Mutating an antibody Fv against a bacterial chagasin-domain protein

The binder covers a valine-rich loop on its target, together with the neighbouring strands, a second loop and the end of a helix. That target is a bacterial proteinase inhibitor I42 chagasin domain-containing protein. Every structure and binding outcome described here is computed rather than measured.

Target sequence: MSVGVPGGYSGWSFDLTSEATGVFREALQGVVGVEYEPFAFATQVVEGVNYSFLAKARPVVPDPQLNVAQVHVFAPLPGQGSPKLEGIEVIQP

Starting Fv: VH: DVQLVESGGGLVQPGGSRKLSCSASGFTFSKYFMHWVRQAPEKGLEWVAYIFLGGVFIYYADTVKGRFTISRDDPKNTLFLQMTSLRSEDTAMYYCVRDSQDEYGAAMAFWGQGTTLTVSS VL: DIVMTQATSSVPVTPGESVSISCRSSKSVESRDGDTQLYWFLQRPGQSPQLLIYRVSNRASGVPDRFSGSGSGTAFTLTISRLEAEDVGVYYCMQGYAIPLTFGAGTKLELK

Predicted structure:
Amino acid sequence: MSVGVPGGYSGWSFDLTSEATGVFREALQGVVGVEYEPFAFATQVVEGVNYSFLAKARPVVPDPQLNVAQVHVFAPLPGQGSPKLEGIEVIQP
Amino acid sequence: DVQLVESGGGLVQPGGSRKLSCSASGFTFSKYFMHWVRQAPEKGLEWVAYIFLGGVFIYYADTVKGRFTISRDDPKNTLFLQMTSLRSEDTAMYYCVRDSQDEYGAAMAFWGQGTTLTVSS
Amino acid sequence: DIVMTQATSSVPVTPGESVSISCRSSKSVESRDGDTQLYWFLQRPGQSPQLLIYRVSNRASGVPDRFSGSGSGTAFTLTISRLEAEDVGVYYCMQGYAIPLTFGAGTKLELK
């Protein structure tokens, strides 16, 4: 992880910390019809933390087509609100 | 302010075709999954179709599968429902609905006013 | 498909009373992360549906605290305390876990 790059994102980490997992779950708890399982993340320090997650996307249907999504979340500073989902991009091969 | 405005309804004969539109404003449209939900006169709500980001994943209720096509034009902030082989059972108010979460994690908090489709000979 | 059942189709009500509306799902609507995807909507006469409660018990923005949701497993309840005249309309539950998304048939509250 590169925390020394000003204004940039860290490298990808495949070791999902409990903090990152908590941020993901809170931001995604309102998503209907699709389950997301994060497997990597990167961070960017701003006034708070921007997270970029890579996640498996599983539509809740019989015989789902699984995909990879990039999930963007903003985690505000403590006391300034809850993590916010900023976007989901389905990554196409 | 989030706004969703449906249009394109009206009277259509059985077997006919119609394309509904939903114009979106007040949010970054390309970042949201979208639904169509319908309500027949004096009846309950029925989910019709769901489109994921970029149009990669699309799902339909069995009652419309093969006849309806959901699509989106993200640069124009517009959701569409192309309907063909219309039947009297398709007569309903059609709502455009934003899936996914506002900043509080609530899905389906934003509904348009609806547009009425009447399929009658 | 997950069937959502609202056993009561209509309830005559008087302003000021407390009212409960039931909803059952035919299967679990809980995601892997433990979030139960159960939603309540109110449709007032001539209006679009309004989200009241998301994920069982969370009030949507602007919804008065007289509306509360509860439940677990496959059985859920919407409770309206100190009902007001503007609360009349049709209440729908919806599951948001599985595709197709499905609604209950609705429970109509009407003034006596």
């Amino acid at each position: 992880m590169s925390v020394g790059v000003p204004g940039g994102y860290s490298g990808w980490s495949f070791d999902l910390t409990s903090e990152a997992t908590g941020v993901f779950r809170e931001a995604l708890q309102g998503v209907v019809g699709v389950e997301y399982e994060p497997f990597a993340f990167a961070t960017q320090v701003v006034e708070g933390v921007n997270y970029s997650f890579l996640a498996k996307a599983r539509p809740v249907v019989p015989d789902p087509q699984l995909n990879v999504a990039q999930v963007h979340v903003f985690a505000p500073l403590p006391g300034q609100g809850s993590p916010k989902l900023e976007g989901i991009e389905v990554i196409q091969p | 302010d989030v706004q969703l405005v449906e249009s394109g309804g009206g009277l259509v004969q059985p077997g006919g075709s119609r394309k509904l539109s939903c114009s979106a404003s007040g949010f970054t449209f390309s970042k949201y999954f979208m639904h169509w939900v319908r309500q027949a006169p004096e009846k309950g709500l029925e989910w019709v179709a769901y489109i994921f980001l970029g149009g990669v994943f699309i799902y339909y209720a069995d009652t419309v599968k093969g006849r309806f096509t959901i699509s989106r034009d993200d640069p124009k902030n517009t959701l569409f429902l192309q309907m063909t082989s219309l039947r009297s059972e398709d007569t309903a108010m059609y709502y455009c609905v934003r899936d996914s979460q506002d900043e509080y994690g609530a899905a389906m908090a934003f509904w348009g006013q609806g547009t009425t489709l009447t399929v009658s000979s | 498909d997950i069937v959502m059942t609202q056993a009561t189709s209509s309830v005559p009500v008087t302003p000021g009373e407390s009212v409960s509306i039931s909803c059952r799902s035919s299967k679990s609507v809980e995601s892997r992360d433990g979030d139960t995807q159960l939603y309540w909507f109110l449709q007032r006469p001539g209006q679009s549906p309004q989200l009241l409660i998301y994920r069982v018990s969370n009030r949507a923005s602007g919804v008065p605290d007289r509306f509360s949701g509860s439940g677990s497993g496959t059985a859920f309840t919407l409770t309206i305390s100190r009902l007001e005249a503007e609360d009349v309309g049709v209440y729908y539950c919806m599951q948001g876990y599985a595709i197709p998304l499905t609604f209950g048939a609705g429970t109509k509250l009407e003034l006596k």

Numbering runs sequentially along each chain, not by an antibody scheme. Binder residues are marked VH or VL, and unmarked residues belong to the target. Each variant is built from and compared with the reference, the best design so far.

Problem: What follows from VH F52Y in CDR-H2, VH D99E in CDR-H3 and VL Y39T in CDR-L1?

Solution: Predicted affinity is lower. VH Tyr52 exchanges packing against Val34 for a hydrogen bond to Tyr36. The longer VH Glu99 reaches Val32, but VL Thr39 loses it, and a carboxylate is probably a poor substitute for an aromatic ring beside valine.

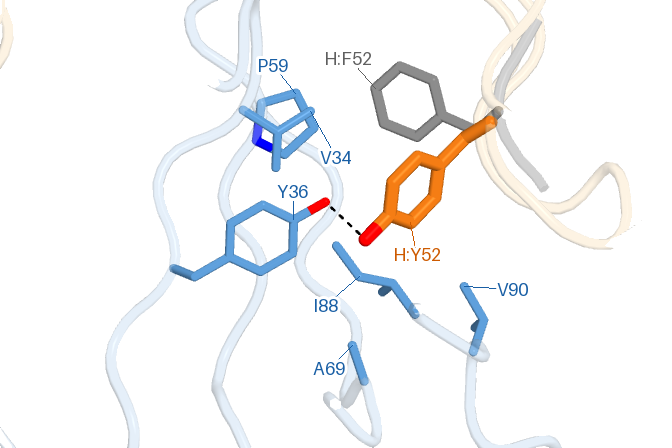
VH F52Y near Val34 and Tyr36, with the old side chain gray, the new one orange and target residues blue. These views use one predicted model apiece and draw its polar contacts as dashes; the description keeps to bonds found in a majority of the models.

Problem: How does a variant fare with VH Y50S in CDR-H2, VL Y39F, and VL Y97R in CDR-L3?

Solution: It is expected to reduce affinity sharply. In the reference, VH Tyr50 hydrogen-bonds to the Val32 backbone, VL Tyr39 rests against Val32, and VL Tyr97 engages Glu35 and Val60. The variant cannot be placed reliably on the target, so the costliest change is unknown.

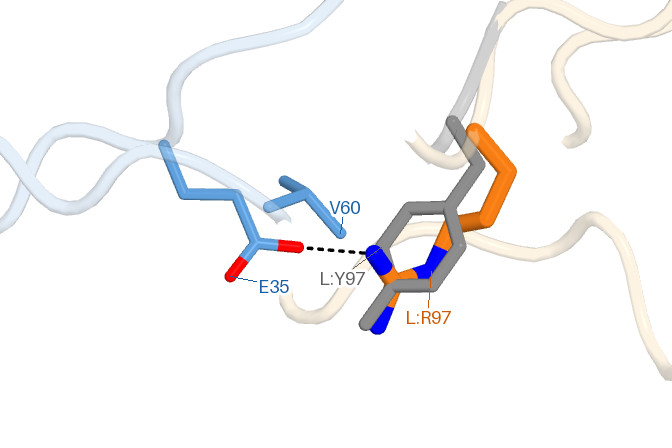
VL Y97R beside Glu35 and Val60.

Problem: What do VH D99I and VL Y39E do together?

Solution: They are predicted to diminish binding greatly, and no dependable complex emerges. Both positions border Val32 in the reference. Putting a charge in place of the ring beside that nonpolar side chain plausibly contributes.

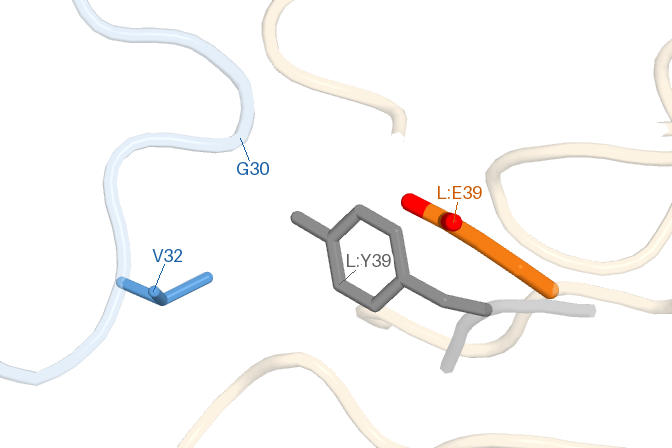
VL Y39E near Gly30 and Val32.

Problem: What is the effect of VL D35N in CDR-L1 with VL I99L in CDR-L3?

Solution: The modelled interface improves, and this variant becomes the reference. VL Asn35 still lies against Gln29, while VL Leu99 retains the contacts with Gly33 and Val61 and the backbone hydrogen bond with Val60. VL Asp33 even loses a hydrogen bond to Arg25, so the contacts do not explain the gain.

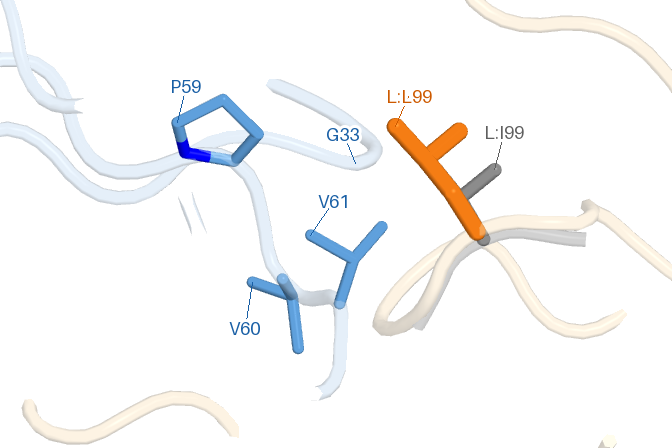
VL I99L among Gly33, Val60 and Val61.

Problem: How do VH G105V in CDR-H3 and VL D33P and Y39W in CDR-L1 affect the design?

Solution: They are expected to hurt. VL Trp39 still covers Val32, but VL Pro33 leaves Arg25 and VH Val105 finds no lasting partner. VL Arg32 also loses its packing and backbone hydrogen bond with Glu35, perhaps because the adjacent proline reshapes the loop.

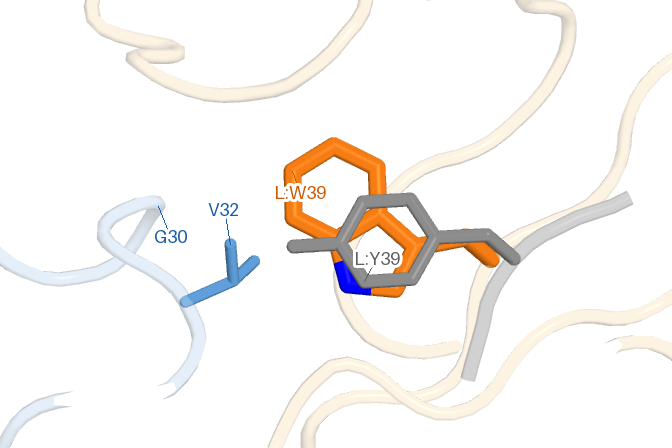
VL Y39W next to Gly30 and Val32.

Problem: What happens with VL R32S and Q37R, both in CDR-L1?

Solution: The pair is predicted to diminish binding. VL Arg37 hydrogen-bonds to the backbones of Gln29 and Val31, where glutamine reaches only Gln29. VL Ser32 hydrogen-bonds to Glu35 but gives up arginine's packing there and its salt bridge with Glu37, losses that may dominate in this setting.

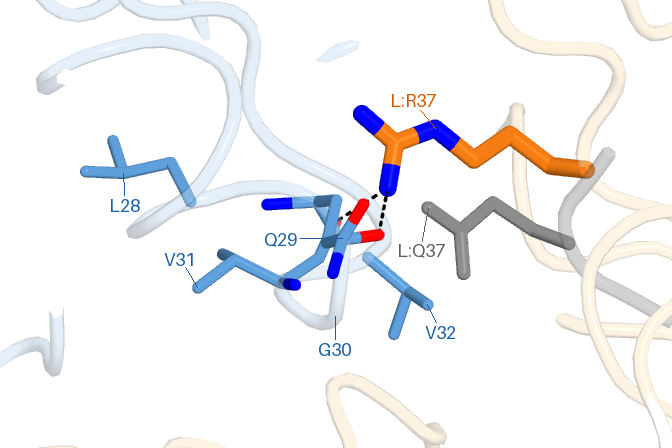
VL Q37R along the stretch from Leu28 to Val32.

Problem: What if VL Q37R comes with VL Y97R and, in CDR-H3, VH Q101V?

Solution: Predicted affinity is higher, and all three mutations are carried forward. VL Arg37 now bonds to the backbones of Leu28, Gln29 and Val31, its several donors plausibly suiting the carbonyls at the helix end. VH Val101 keeps the Leu85 contact, while VL Arg97 only grazes Glu35 and Val60, against which tyrosine packs. No single mutation can take the credit.

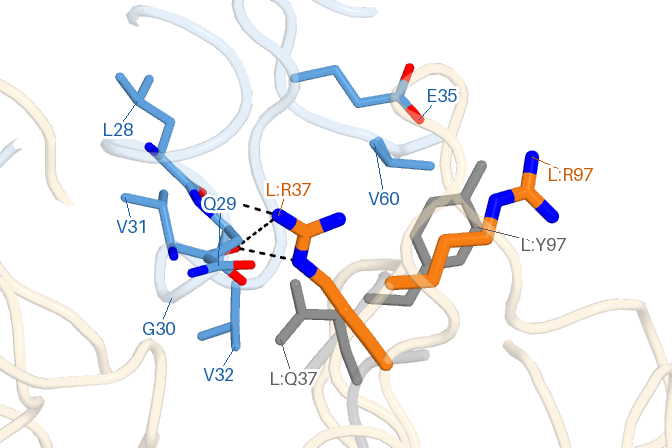
VL Q37R and Y97R with Leu28, Gln29, Val31, Glu35 and Val60.

Problem: How does VH F52M fare alongside the reversions VL R37Q and R97Y?

Solution: Predicted affinity is essentially unchanged, and the reference stays. VH Met52 touches Val34 but no longer Tyr36, VL Gln37 bonds only to Gln29, and VL Tyr97 regains Val60. Gains and losses may cancel, so VL Arg37 does not appear indispensable.

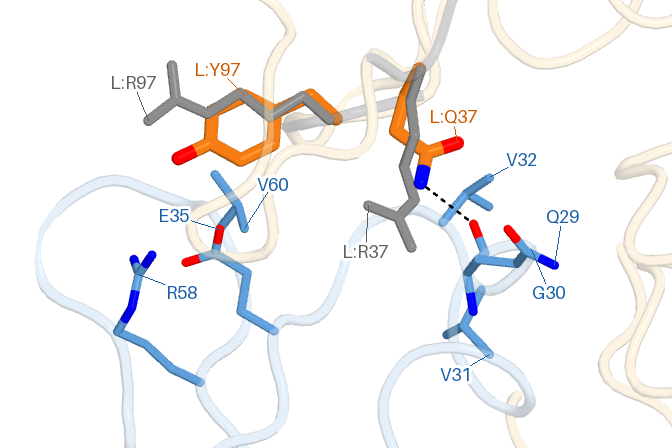
VL R37Q and R97Y near Gln29, Val31, Glu35 and Val60.

Problem: What comes of VH F57N in CDR-H2 with VL D33Q?

Solution: The modelled interface deteriorates severely. VH Phe57 lies across Ala57, Asn67 and Val90 on the strands, which asparagine hardly reaches, so lost aromatic packing is a likely cause. VL Gln33 also trades contact with Arg25 for a bond to the Tyr36 backbone, and VL Arg37 loses its bond to Leu28.

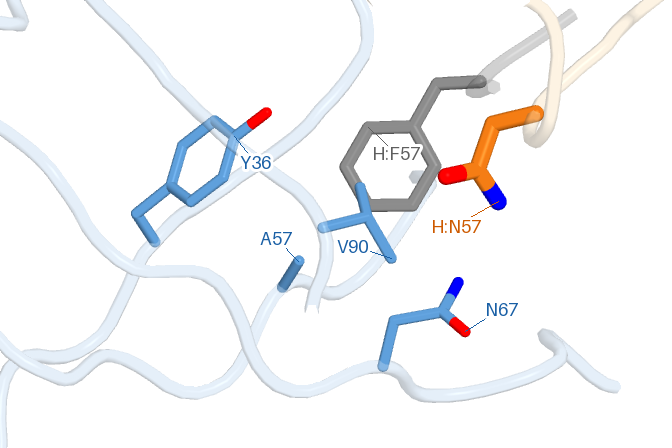
VH F57N facing Ala57, Asn67 and Val90.

Problem: Where do VL R32S, D33A and R97Y lead?

Solution: Predicted affinity is much lower. VL Ala33 still touches Arg25, and VL Tyr97 recovers Glu35 and Val60. However, VL Ser32 lacks the salt bridges to Glu35 and Glu37, and VL Arg37 loses its bonds to Leu28 and Gln29, suggesting that CDR-L1 sits less well overall.

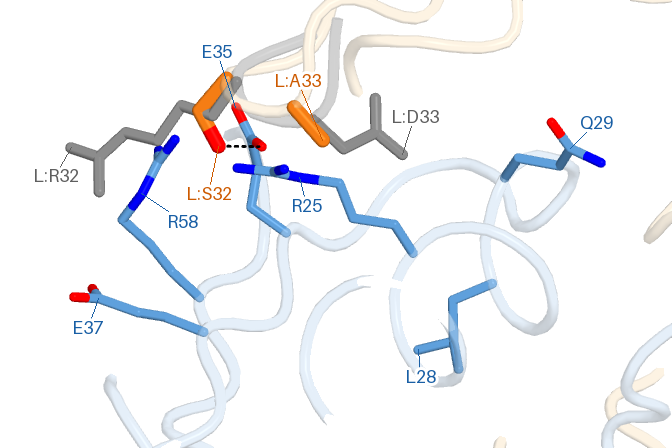
VL R32S and D33A near Arg25, Glu35 and Glu37.

Problem: What do VH D102N and G105K do in CDR-H3?

Solution: They are expected to enhance affinity, and both join the reference. Previously, neither position makes much contact. VH Asn102 now nestles against Lys84 and Leu85 and hydrogen-bonds to the Leu85 backbone, while VH Lys105 lies along Gln29 and bonds to the Pro83 backbone. Both side chains supply donors, which probably suit this exposed main chain.

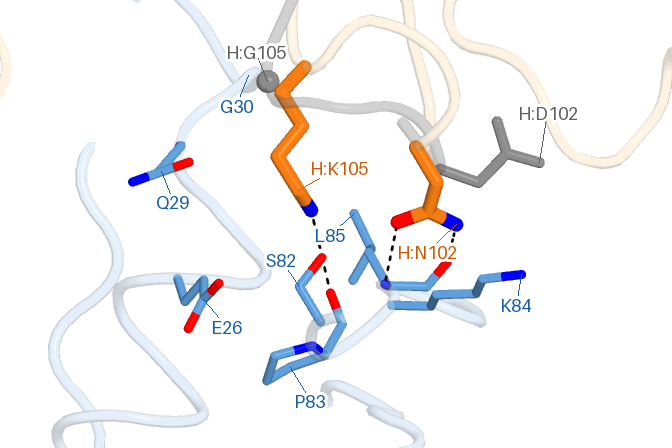
VH G105K and D102N with Gln29, Pro83, Lys84 and Leu85.

Problem: How does the design respond to VH V101R and VL R32W?

Solution: These mutations are expected to hurt badly. VH Arg101 replaces packing against Leu85 with a bond to its backbone and a salt bridge to Glu86. VL Trp32 spreads over Glu35 to Pro38 but forfeits the salt bridges and the backbone bond to Glu35. That loss may matter, though the contacts do not clearly explain so large a drop.

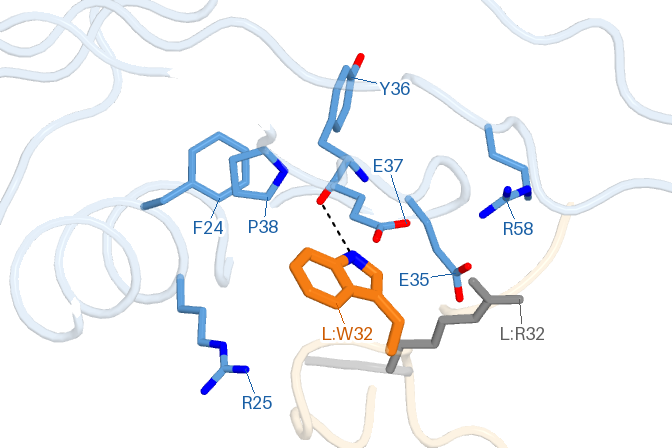
VL R32W beside Glu35, Tyr36, Glu37 and Pro38.

Problem: What results from VH K105N, VL Y39I and, in CDR-L3, VL G96N?

Solution: Predicted affinity is far lower, with no trustworthy placement on the target. The mutations remove the lysine that reaches Pro83 and the ring against Val32. VL Gly96 pairs backbone to backbone with Gly33 in the reference, an approach that may leave no room for a side chain.

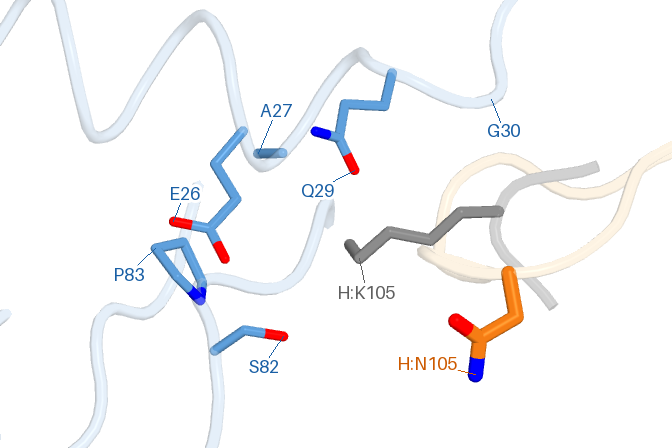
VH K105N, overlaid on the reference pose, near Gln29 and Pro83.

Problem: What about VH K105V with VL R37M and R97Y?

Solution: This set is predicted to diminish binding substantially. VH Val105 and VL Met37 still touch the target loop, but their side chains cannot donate hydrogen bonds. The links to the Pro83, Leu28, Gln29 and Val31 backbones vanish, as does the bond from VH Asn102 to Leu85. Contacts from VL Tyr97 to Glu35 and Val60 apparently cannot compensate.

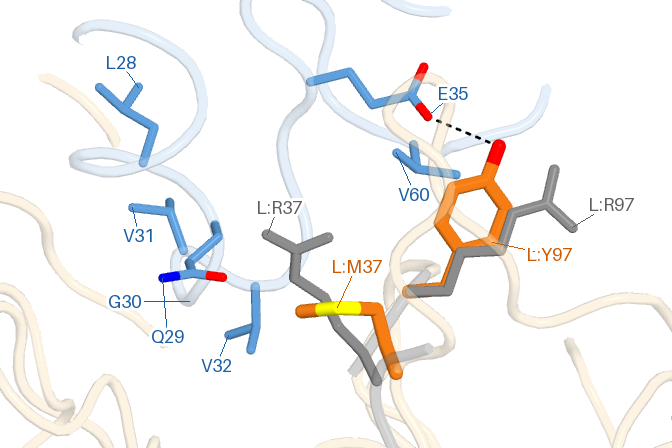
VL R37M and R97Y with Leu28 to Val32, Glu35 and Val60.

Problem: How do VH F52S and F57I fare with VL R55Y in CDR-L2?

Solution: They are expected to reduce affinity steeply, and the binding geometry becomes uncertain. In the reference, the two phenylalanines cover Val34, Ala57, Asn67 and Val90, and VL Arg55 meets Gln29. Removing both rings may leave the strand surface poorly filled.

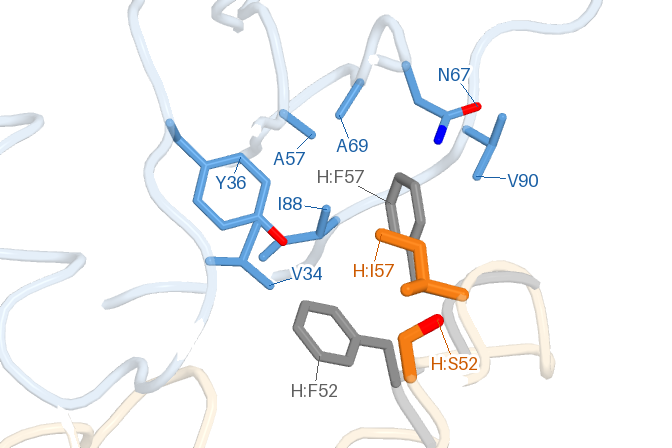
VH F57I and F52S, overlaid on the reference pose, near Val34, Ala57, Asn67 and Val90.

Problem: What happens when VH G54N and V56A in CDR-H2 accompany VL R32S?

Solution: The variant is predicted to boost binding and becomes the reference. VH Asn54 makes no persistent contact, but VH Ala56 meets Ile88 instead of Val90, while VH Phe52 gains Val31 and VH Phe57 gains Ile88. VL Ser32 hydrogen-bonds to Glu35, shedding both the salt bridges and a like charge near Arg58. Since R32S also occurs in unfavorable variants, closer CDR-H2 packing may make the difference.

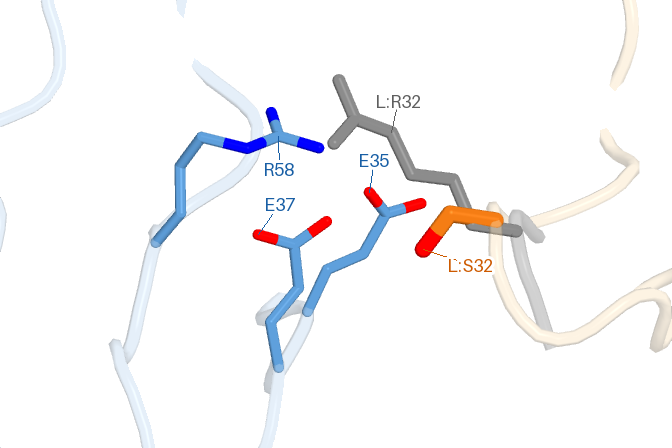
VL R32S near Glu35, Glu37 and Arg58.

Problem: What is the outcome of VH N102I with VL S32K and R37V?

Solution: The modelled interface deteriorates markedly. VH Ile102 and VL Val37 still touch Leu85 and Val32 respectively but lose their bonds to the target backbone, and VL Lys32 disengages from Glu35. Nonpolar contact seems unable to replace those hydrogen bonds.

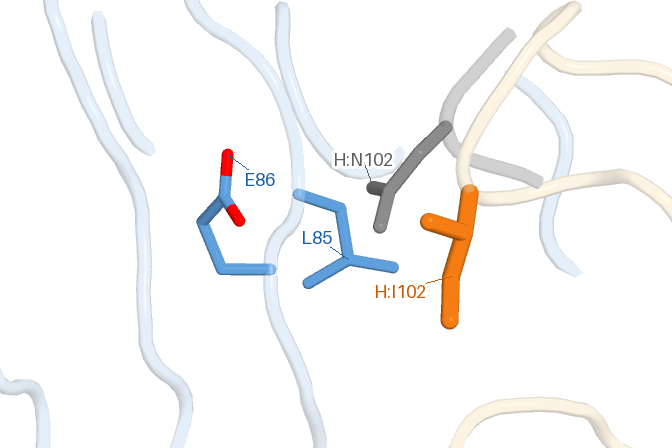
VH N102I beside Leu85 and Glu86, with the reference overlaid on the variant's pose.

The best design overall carries VH G54N, V56A, Q101V, D102N and G105K with VL R32S, D35N, Q37R, Y97R and I99L. Its interface is confidently modelled, and its predicted affinity is far higher than that of the starting Fv.

Final Fv: VH: DVQLVESGGGLVQPGGSRKLSCSASGFTFSKYFMHWVRQAPEKGLEWVAYIFLNGAFIYYADTVKGRFTISRDDPKNTLFLQMTSLRSEDTAMYYCVRDSVNEYKAAMAFWGQGTTLTVSS VL: DIVMTQATSSVPVTPGESVSISCRSSKSVESSDGNTRLYWFLQRPGQSPQLLIYRVSNRASGVPDRFSGSGSGTAFTLTISRLEAEDVGVYYCMQGRALPLTFGAGTKLELK

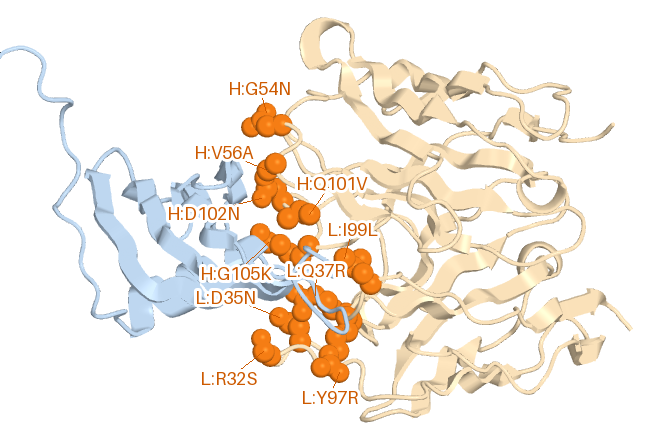
The whole final complex, with the target pale blue, the binder pale orange and side chains that differ from the start as orange spheres.

The predictions favor a binder that encloses the Gln29 to Gly33 loop. VH Tyr50 and VL Tyr39 set aromatic rings against Val32, the small VL Gly96 pairs with Gly33, and aliphatic VL Leu99 bridges to Val60 and Val61. On the strands, they favor large nonpolar groups, VH Phe57 and Phe52, over Val34, Ile88 and Val90, although methionine appears tolerable at VH 52.

Around that core, they favor hydrogen-bond donors that reach the target backbone: VL Arg37 at Leu28, Gln29 and Val31, VH Asn102 at Leu85, and VH Lys105 at Glu26 and Pro83. At VL 32, every reference keeps a backbone bond to Glu35, with either arginine or serine.

They disfavor replacing VL Tyr39 or VH Phe57, exchanging those donors for nonpolar side chains, and putting tryptophan or lysine at VL 32. Because every variant combines mutations, each preference remains an inference.